Tuning a helical minibinder against a GlxA family regulator

The starting design was a minibinder of 94 residues, modelled against a largely helical surface of a GlxA family transcriptional regulator from Pseudomonadota.

Target sequence: MKQSRINGQDTPATTRGGRPDSPLRYGFLLVPGFTLIGFASATEPLRMVNRCDHGVRYHWHTISVDGQLTRSSNGVAVQPDFSMADTPQLDALFVCGSNPIPPRIERAHLHWLRDMAHRGTALGGICTGSFWLAKAGLLDGYRCTLHWEDASRFLADFPKIAVSTRLYEIDRDRYTCSGGIAPVDMMLNLIRRQADGDELAAMAAELMVCERIRSTGDTQRVPLRQRIGTGQPKLIEAAALIESNLEEPLSVDELARHVNLSARQLERLFNEYLQCTPGAYCLELRLARARQLMLGTGEAIINIAAACGFASVAHFTRRYREQFGIPPGAERRAMNARPG

Starting binder: SLTSIFSTLFPPVDIQQYRDPLREIVKEEKKKLGVSSDDENFDHSDLSPEARARVDKILEAFLEEVFKKYGDSKNTNKAKVFMLVIYMKLLKKS

Folding the sequences together gives this model.
Amino acid sequence: MKQSRINGQDTPATTRGGRPDSPLRYGFLLVPGFTLIGFASATEPLRMVNRCDHGVRYHWHTISVDGQLTRSSNGVAVQPDFSMADTPQLDALFVCGSNPIPPRIERAHLHWLRDMAHRGTALGGICTGSFWLAKAGLLDGYRCTLHWEDASRFLADFPKIAVSTRLYEIDRDRYTCSGGIAPVDMMLNLIRRQADGDELAAMAAELMVCERIRSTGDTQRVPLRQRIGTGQPKLIEAAALIESNLEEPLSVDELARHVNLSARQLERLFNEYLQCTPGAYCLELRLARARQLMLGTGEAIINIAAACGFASVAHFTRRYREQFGIPPGAERRAMNARPG
Amino acid sequence: SLTSIFSTLFPPVDIQQYRDPLREIVKEEKKKLGVSSDDENFDHSDLSPEARARVDKILEAFLEEVFKKYGDSKNTNKAKVFMLVIYMKLLKKS
Repeated sequence: MKQSRINGQDTPATTRGGRPDSPLRYGFLLVPGFTLIGFASATEPLRMVNRCDHGVRYHWHTISVDGQLTRSSNGVAVQPDFSMADTPQLDALFVCGSNPIPPRIERAHLHWLRDMAHRGTALGGICTGSFWLAKAGLLDGYRCTLHWEDASRFLADFPKIAVSTRLYEIDRDRYTCSGGIAPVDMMLNLIRRQADGDELAAMAAELMVCERIRSTGDTQRVPLRQRIGTGQPKLIEAAALIESNLEEPLSVDELARHVNLSARQLERLFNEYLQCTPGAYCLELRLARARQLMLGTGEAIINIAAACGFASVAHFTRRYREQFGIPPGAERRAMNARPG
Repeated sequence: SLTSIFSTLFPPVDIQQYRDPLREIVKEEKKKLGVSSDDENFDHSDLSPEARARVDKILEAFLEEVFKKYGDSKNTNKAKVFMLVIYMKLLKKS
């Protein structure tokens, strides 16, 4: 019934040389609805390396939570090699995430991931696999990335995790990447860590007909329509309304009405994308405008405070200092004392 | 102005380096189409595909610089929202 394949094996997270008699052993957890392209993109580079005349460097295995057949998001069924319970010792484990993200992840599955980490297994997340690692507490203090489509939701759920816009992140023993074919680039860069790794990665890329191995400096391309049009048009419109009404700020209820949201929905958008309230965003803009007037004109502080919507000079001065680190009058005097 | 506010909030990034080319693209496109410089209904979808690609390139370069200088998603997202507001206003007033 279950076919055991000897794929790839090895390593501690640091630089090390793979040897033909000591391959790295990787596991791929196929969650229900996993993206097939993500799984294939992660394993094909390993297979290409094993075809090189440097010997077998990798063994890999497929894992499902219960050892049963797992269906990908495009309907392809995969019979795994192991259940979670039957999984042998691994050098790295990659969670091949689903699209969409599951509404709930079983506590037992999170405990299993923690046990793998405790045993010293390096952990990776492909596409939404980073949600599994984050939920288990295994990305705290690590840089990571995930598919741009999910980044806002991830930040809302895990505001303390450092999420980048890069195609992949290799941070110590945590390996995260976006979806699609991004795992190719991540895996090729992990392969570079091997003895002869630059040669192995180049040969694997050639066999895969990859034009270029993308680097950690490469970022995900976010479709412009996501940035300008259909992604968060109500947030952009609300931000524009705040900017246009700094002197006479609109209430959250008024802003929400203008963009056809409830006040709660508007607050959620600002928190999700800007990590602040609409009021805090407005205050920051008012203080920035006030600073321009403080440094660019001789206008009295009381008049600037009033022109920027502040009810008192005392409140203005305190907030200005909090935002810019220096009181407005002191900053003006320091600027006027500088040679021109 | 919004570019001056941006410069106060993100001093290492020269916003004019990105805003000025965006403004010129919008002006060129409005001229080609015979629309008023202050047509409030003009938006990104009215640009030619070639002009949209040029805008994309400028916006990508802007986001790349912000990320390089600040290195975190909070500041990058804030700068992104600012730039999109700037661009939206350029579409309406250029």

All structures and binding outcomes here were predicted by computer, and none was measured.

Binder helix 4 ran through the middle of the site. Its Val81, Phe82, Leu84 and Val85 covered a nonpolar patch made of target Ile236, Ala239, Ala240, Leu274 and Leu285, while its Lys78 and Lys89 formed salt bridges with target Glu284 and Glu243, respectively. Binder helix 1 gathered Ile5, Thr8 and Leu9 around target Ala288, and helix 3 rested against target Leu224, Arg227 and Ile228. Each round edited the best design so far, called the parent.

In round 1, when Phe67→Gln was introduced into binder helix 3, predicted binding improved. The phenylalanine had only grazed target Thr165, and the glutamine found no lasting partner. Elsewhere, binder Leu59 gained contact with target Leu224, and binder Lys78 lost its packing against target Glu284. The benefit may therefore have been indirect, through a small resettling of the helices. Gln67 was carried forward.

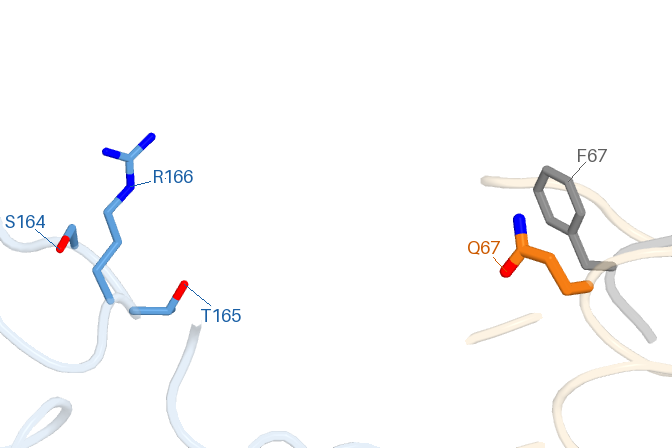
Phe67→Gln near target Ser164, Thr165 and Arg166, with the old side chain in gray, the new one in orange and target residues in blue. These views use one predicted model apiece and draw its polar contacts as dashes; the text counts only contacts that most of the models share.

Round 2 tried Asn77→Gln in helix 4, and the computed verdict was much weaker binding. The asparagine had made a hydrogen bond to the backbone of target Tyr273, whereas the variant could not be placed reliably on the target. Glutamine carries the same amide one carbon farther out, which plausibly overshot a backbone partner with little freedom to move.

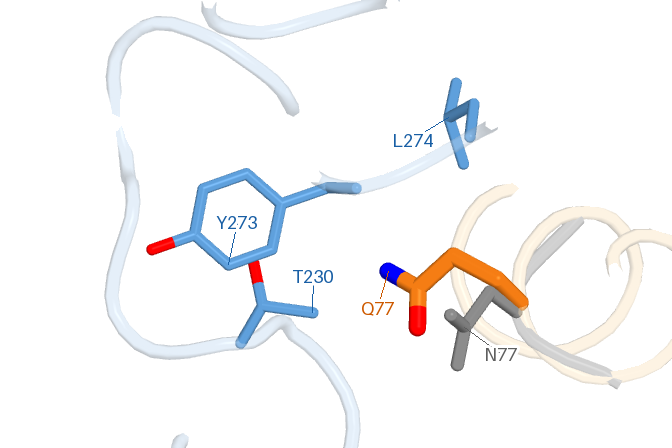
Asn77→Gln, laid onto the parent's pose beside target Thr230, Tyr273 and Leu274.

Introducing Val81→Ile into helix 4 in round 3 brought no real shift in predicted binding. Isoleucine kept the valine's contacts with target Ile236 and Leu274 and also reached Leu235. The patch apparently had room for another carbon but gave little in return, and the parent kept its valine.

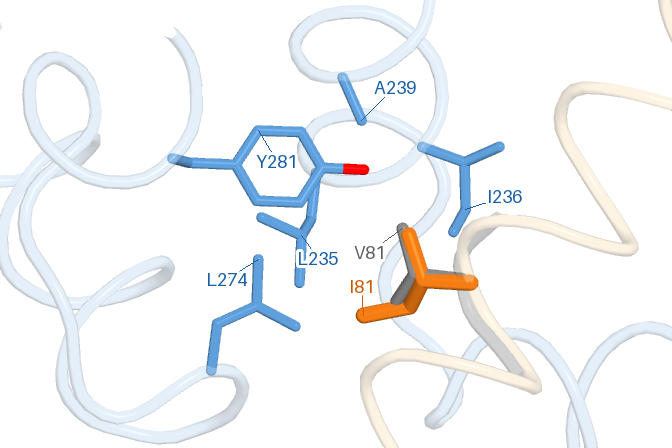
Val81→Ile among target Leu235, Ile236 and Leu274.

Glu60→Arg, made in helix 3 in round 4, was predicted to be a large setback. The glutamate had no stable contact with the target, so lost contacts could not explain why the variant lacked a dependable pose. One possibility is that reversing the charge caused repulsion from nearby target Arg227.

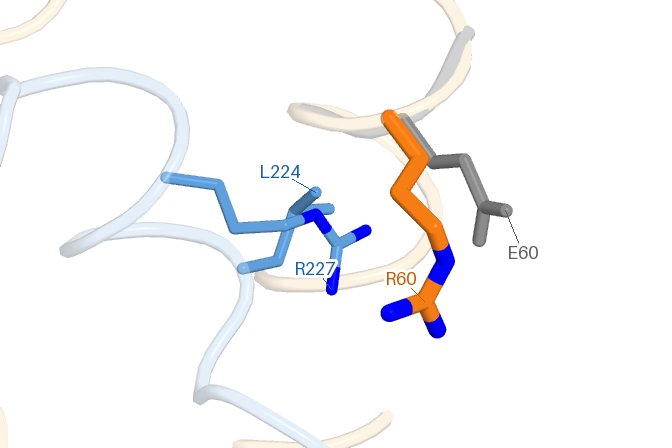
Glu60→Arg, overlaid on the parent's pose near target Leu224 and Arg227.

When Met88→Pro entered helix 4 in round 5, predicted binding declined sharply. The methionine had merely brushed target Ile236, yet the variant had no convincing placement. Proline cannot donate the backbone hydrogen bond that a helix needs, so it probably distorted the segment carrying the central contacts.

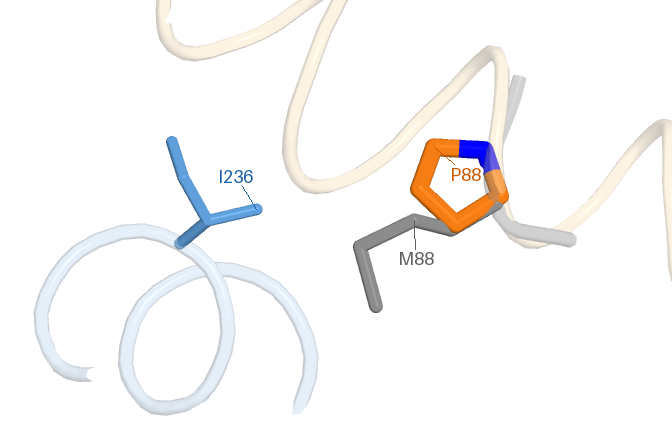
Met88→Pro, shown in the parent's pose beside target Ile236.

Round 6 combined Leu2→Arg and Leu9→Phe in helix 1 with Glu60→Met and Leu63→Met in helix 3, and modelled binding was judged far worse. In the parent, Leu2 lay against target Glu243, Leu9 against target Glu284 and Ala288, and Leu63 against target Ile228, while Glu60 had no steady partner. The variant's position was uncertain. A rigid ring at position 9 may have crowded the target helix, but no single edit could be blamed.

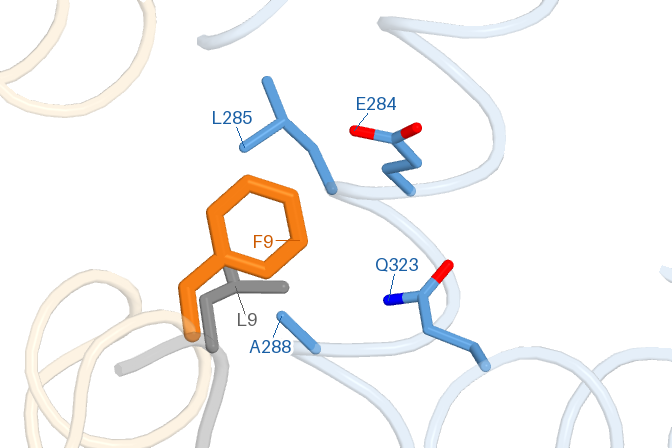
Leu9→Phe with target Glu284, Leu285, Ala288 and Gln323.

Putting Phe82→Trp into helix 4 in round 7 gave a decline in predicted binding. Tryptophan retained the phenylalanine's contact with target Leu285 and extended to Glu243, but binder Leu59 parted from target Leu224. The larger ring may have nudged the binder, gaining a local contact at the expense of the wider fit.

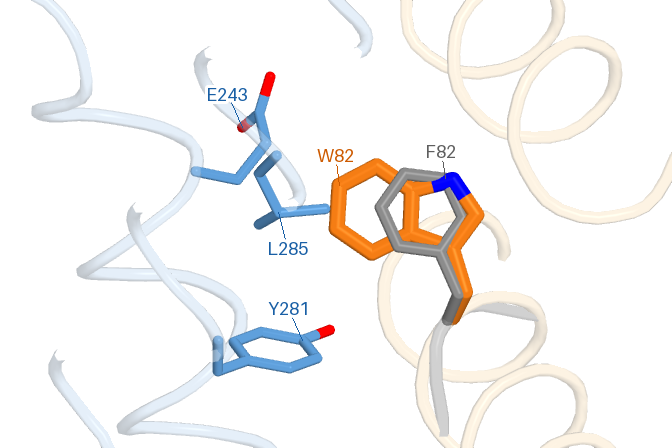
Phe82→Trp beside target Glu243, Tyr281 and Leu285.

In round 8, His44→Val, Leu63→Ile, Lys74→Pro and Lys89→Ile together amounted to a severe predicted setback. Binder His44, in a loop, had been free of steady contacts, while binder Leu63 and Lys74 had leaned on target Ile228 and Gln275. Binder Lys89 had made both a salt bridge to target Glu243 and a hydrogen bond to target Ser244, neither of which isoleucine can form. No trustworthy pose emerged. The lost lysine bonds and the proline in helix 4 were both reasonable suspects.

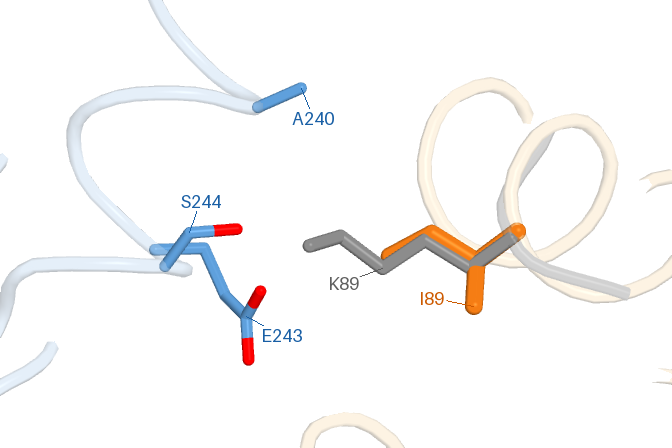
Lys89→Ile, laid onto the parent's pose near target Ala240, Glu243 and Ser244.

When round 9 introduced Leu63→Gly into helix 3, computed binding fell steeply. The leucine had covered target Ile228, and without it the binder found no clear seat. Glycine removes the side chain and tends to loosen a helix, so this particular parent may have depended on Leu63 for contact, for support or for both.

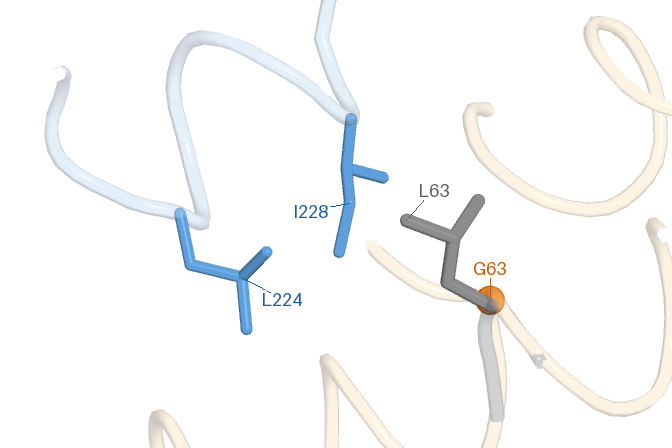
Leu63→Gly, overlaid on the parent's pose with target Leu224 and Ile228.

For Leu2→Ile, His44→Arg, Leu59→Tyr and Leu84→Phe in round 10, the predicted verdict was much poorer binding. Binder Leu2 had touched target Glu243, and binder His44 had no regular partner. Leu59 in helix 3 had met target Leu224 and Ile228, and Leu84 in helix 4 had met target Ile228 and Ile236. The variant could not be positioned with confidence. Two new rings may have overfilled the space around target Ile228, although neither was tested alone.

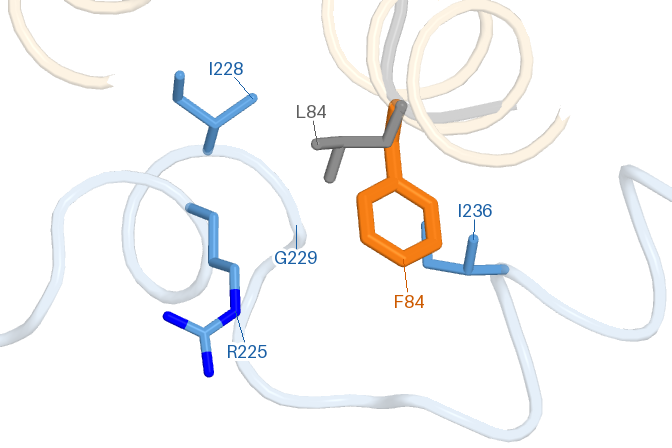
Leu84→Phe, shown in the parent's pose near target Ile228, Gly229 and Ile236.

Introducing Thr8→Leu into helix 1 in round 11 produced a large drop in expected binding. The parent's threonine nestled among target Ala288, Arg291 and Phe324 and formed a hydrogen bond with target Gln292. Leucine is bulkier and has no hydroxyl, and either difference could explain why the variant's pose was unresolved.

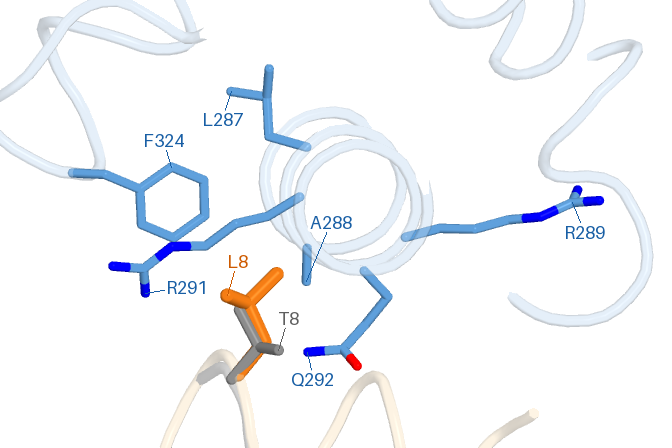
Thr8→Leu, laid onto the parent's pose among target Ala288, Arg291, Gln292 and Phe324.

Lys89→Leu, in round 12, was predicted to be a major setback. It removed the amine that tied helix 4 to target Glu243 and Ser244, and left no reliable pose. As a single edit, it gave cleaner evidence than round 8 that this polar edge of the site was poorly served by a nonpolar side chain.

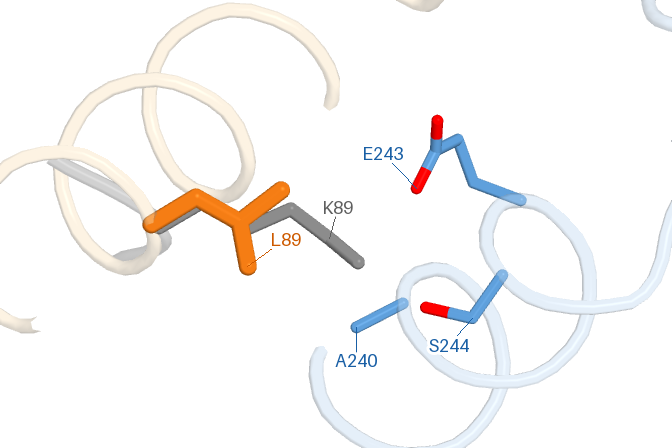
Lys89→Leu, overlaid on the parent's pose beside target Ala240, Glu243 and Ser244.

When Lys80→Phe was placed in helix 4 in round 13, predicted binding improved greatly. The lysine had rested on target Ile228, whereas the ring lay against target Leu224 and Arg225. Binder Asp56 gained a salt bridge to that arginine, while binder Leu59 left target Leu224 and Ile228, and binder Leu84 also left Ile228. An aromatic ring packs well against both leucine and arginine, and probably suited this positively charged stretch better than lysine did. This variant became the parent.

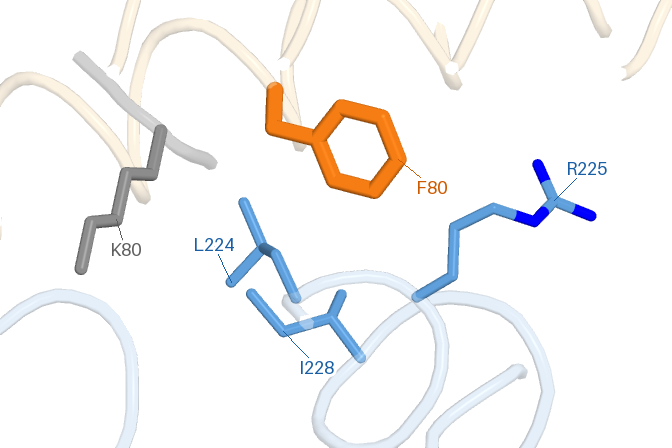
Lys80→Phe with target Leu224, Arg225 and Ile228.

Round 14 brought Asp56→Val, Leu59→Val, Lys74→Ile and Lys89→Glu, and the computed verdict was far weaker binding. Binder Val56 still touched target Arg225 but could not form the salt bridge, and binder Glu89 lost the lysine's bonds to target Glu243 and Ser244. Position 59 went from skimming target Arg225 to lying on Leu224 and Ile228, while position 74 stayed on target Gln275. The whole binder shifted, its Phe80 exchanging target Arg225 for Arg227 and its Val85 leaving target Ala239. The lost charge pairs were a likely cause, though the edits were not separated.

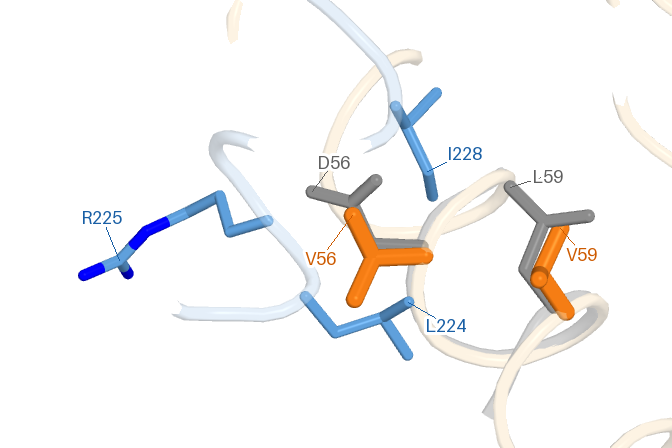
Asp56→Val and Leu59→Val near target Leu224, Arg225 and Ile228, with the parent laid onto the variant's pose.

Making Arg54→Glu, Gln67→Glu, Met88→Phe and Lys89→Gln in round 15 led to a steep decline in predicted binding. Positions 54 and 67 in helix 3 had no steady target contact before or after. Binder Phe88 added target Ile228 to the methionine's contact with Ile236, but binder Gln89 scarcely reached target Glu243. Target Arg225 also lost its salt bridge with binder Asp56 and its contact with binder Phe80. The result was consistent with position 89 needing a positive charge, although the other edits may have contributed.

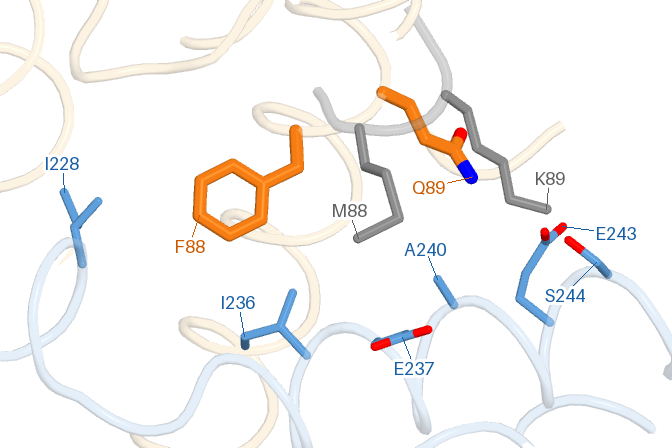
Met88→Phe and Lys89→Gln beside target Ile228, Ile236, Glu243 and Ser244.

In round 16, the combination of Glu60→Gln, Leu63→Gly, Ser73→Glu and Phe82→Ile was a predicted improvement, and it was kept. In helix 4, Glu73 formed a salt bridge with target Arg227, where serine had lacked a partner. The other edits gave up contacts. Binder Glu60 had by now paired with target Arg225, but Gln60 only grazed target Pro223. Binder Gly63 hardly reached target Leu224, on which the leucine had rested, and binder Ile82 exchanged firm packing on target Leu285 for a light touch on it and Tyr281.

Elsewhere, binder His44 gained a hydrogen bond to target Arg225, and binder Ile5 regained contact with target Leu285 and Ala288. The new polar bonds may have outweighed the losses, but no edit could be credited alone. Leu63→Gly, so costly in round 9, was tolerated here, perhaps because binder Phe80 and Glu73 now held the same stretch of the target.

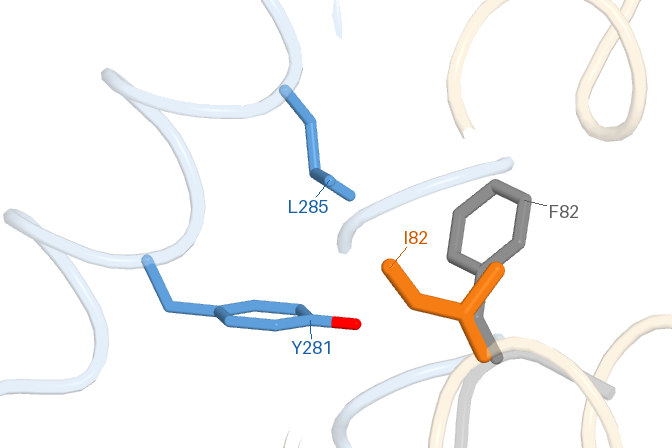
Phe82→Ile beside target Tyr281 and Leu285.

The round 16 design was the best overall, with a confidently modelled interface and far better predicted binding than the start. It carried Glu60→Gln, Leu63→Gly, Phe67→Gln, Ser73→Glu, Lys80→Phe and Phe82→Ile.

Final binder: SLTSIFSTLFPPVDIQQYRDPLREIVKEEKKKLGVSSDDENFDHSDLSPEARARVDKILQAFGEEVQKKYGDEKNTNKAFVIMLVIYMKLLKKS

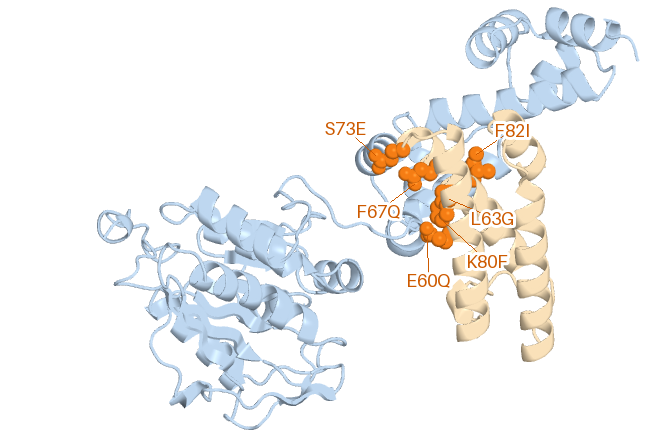
The final complex, with the target in pale blue, the binder in pale orange and the side chains that differ from the start as orange spheres.

The predictions favored a binder with a nonpolar centre and well matched polar edges. Binder Val81, Leu84, Val85 and Met88 covered the patch around target Ile236, with isoleucine serving about equally at position 81. At the edges, binder Lys89 bonded to target Glu243 and Ser244, binder Lys78 paired with target Glu284, and the short amide of binder Asn77 reached the backbone of target Tyr273. In helix 1, the small hydroxyl-bearing Thr8 met target Gln292, flanked by nonpolar Ile5 and Leu9.

The clearest predicted gain came from an aromatic ring at binder position 80, against target Leu224 and Arg225. The best design also offered acidic Asp56 and Glu73 to target Arg225 and Arg227. The predictions disfavored proline in helix 4, loss of the positive charge at binder position 89, arginine at 60, and the larger side chains tried at 8, 77 and 82. Glycine at 63 was tolerated only in a design that had other holds on the target's arginine-bearing stretch.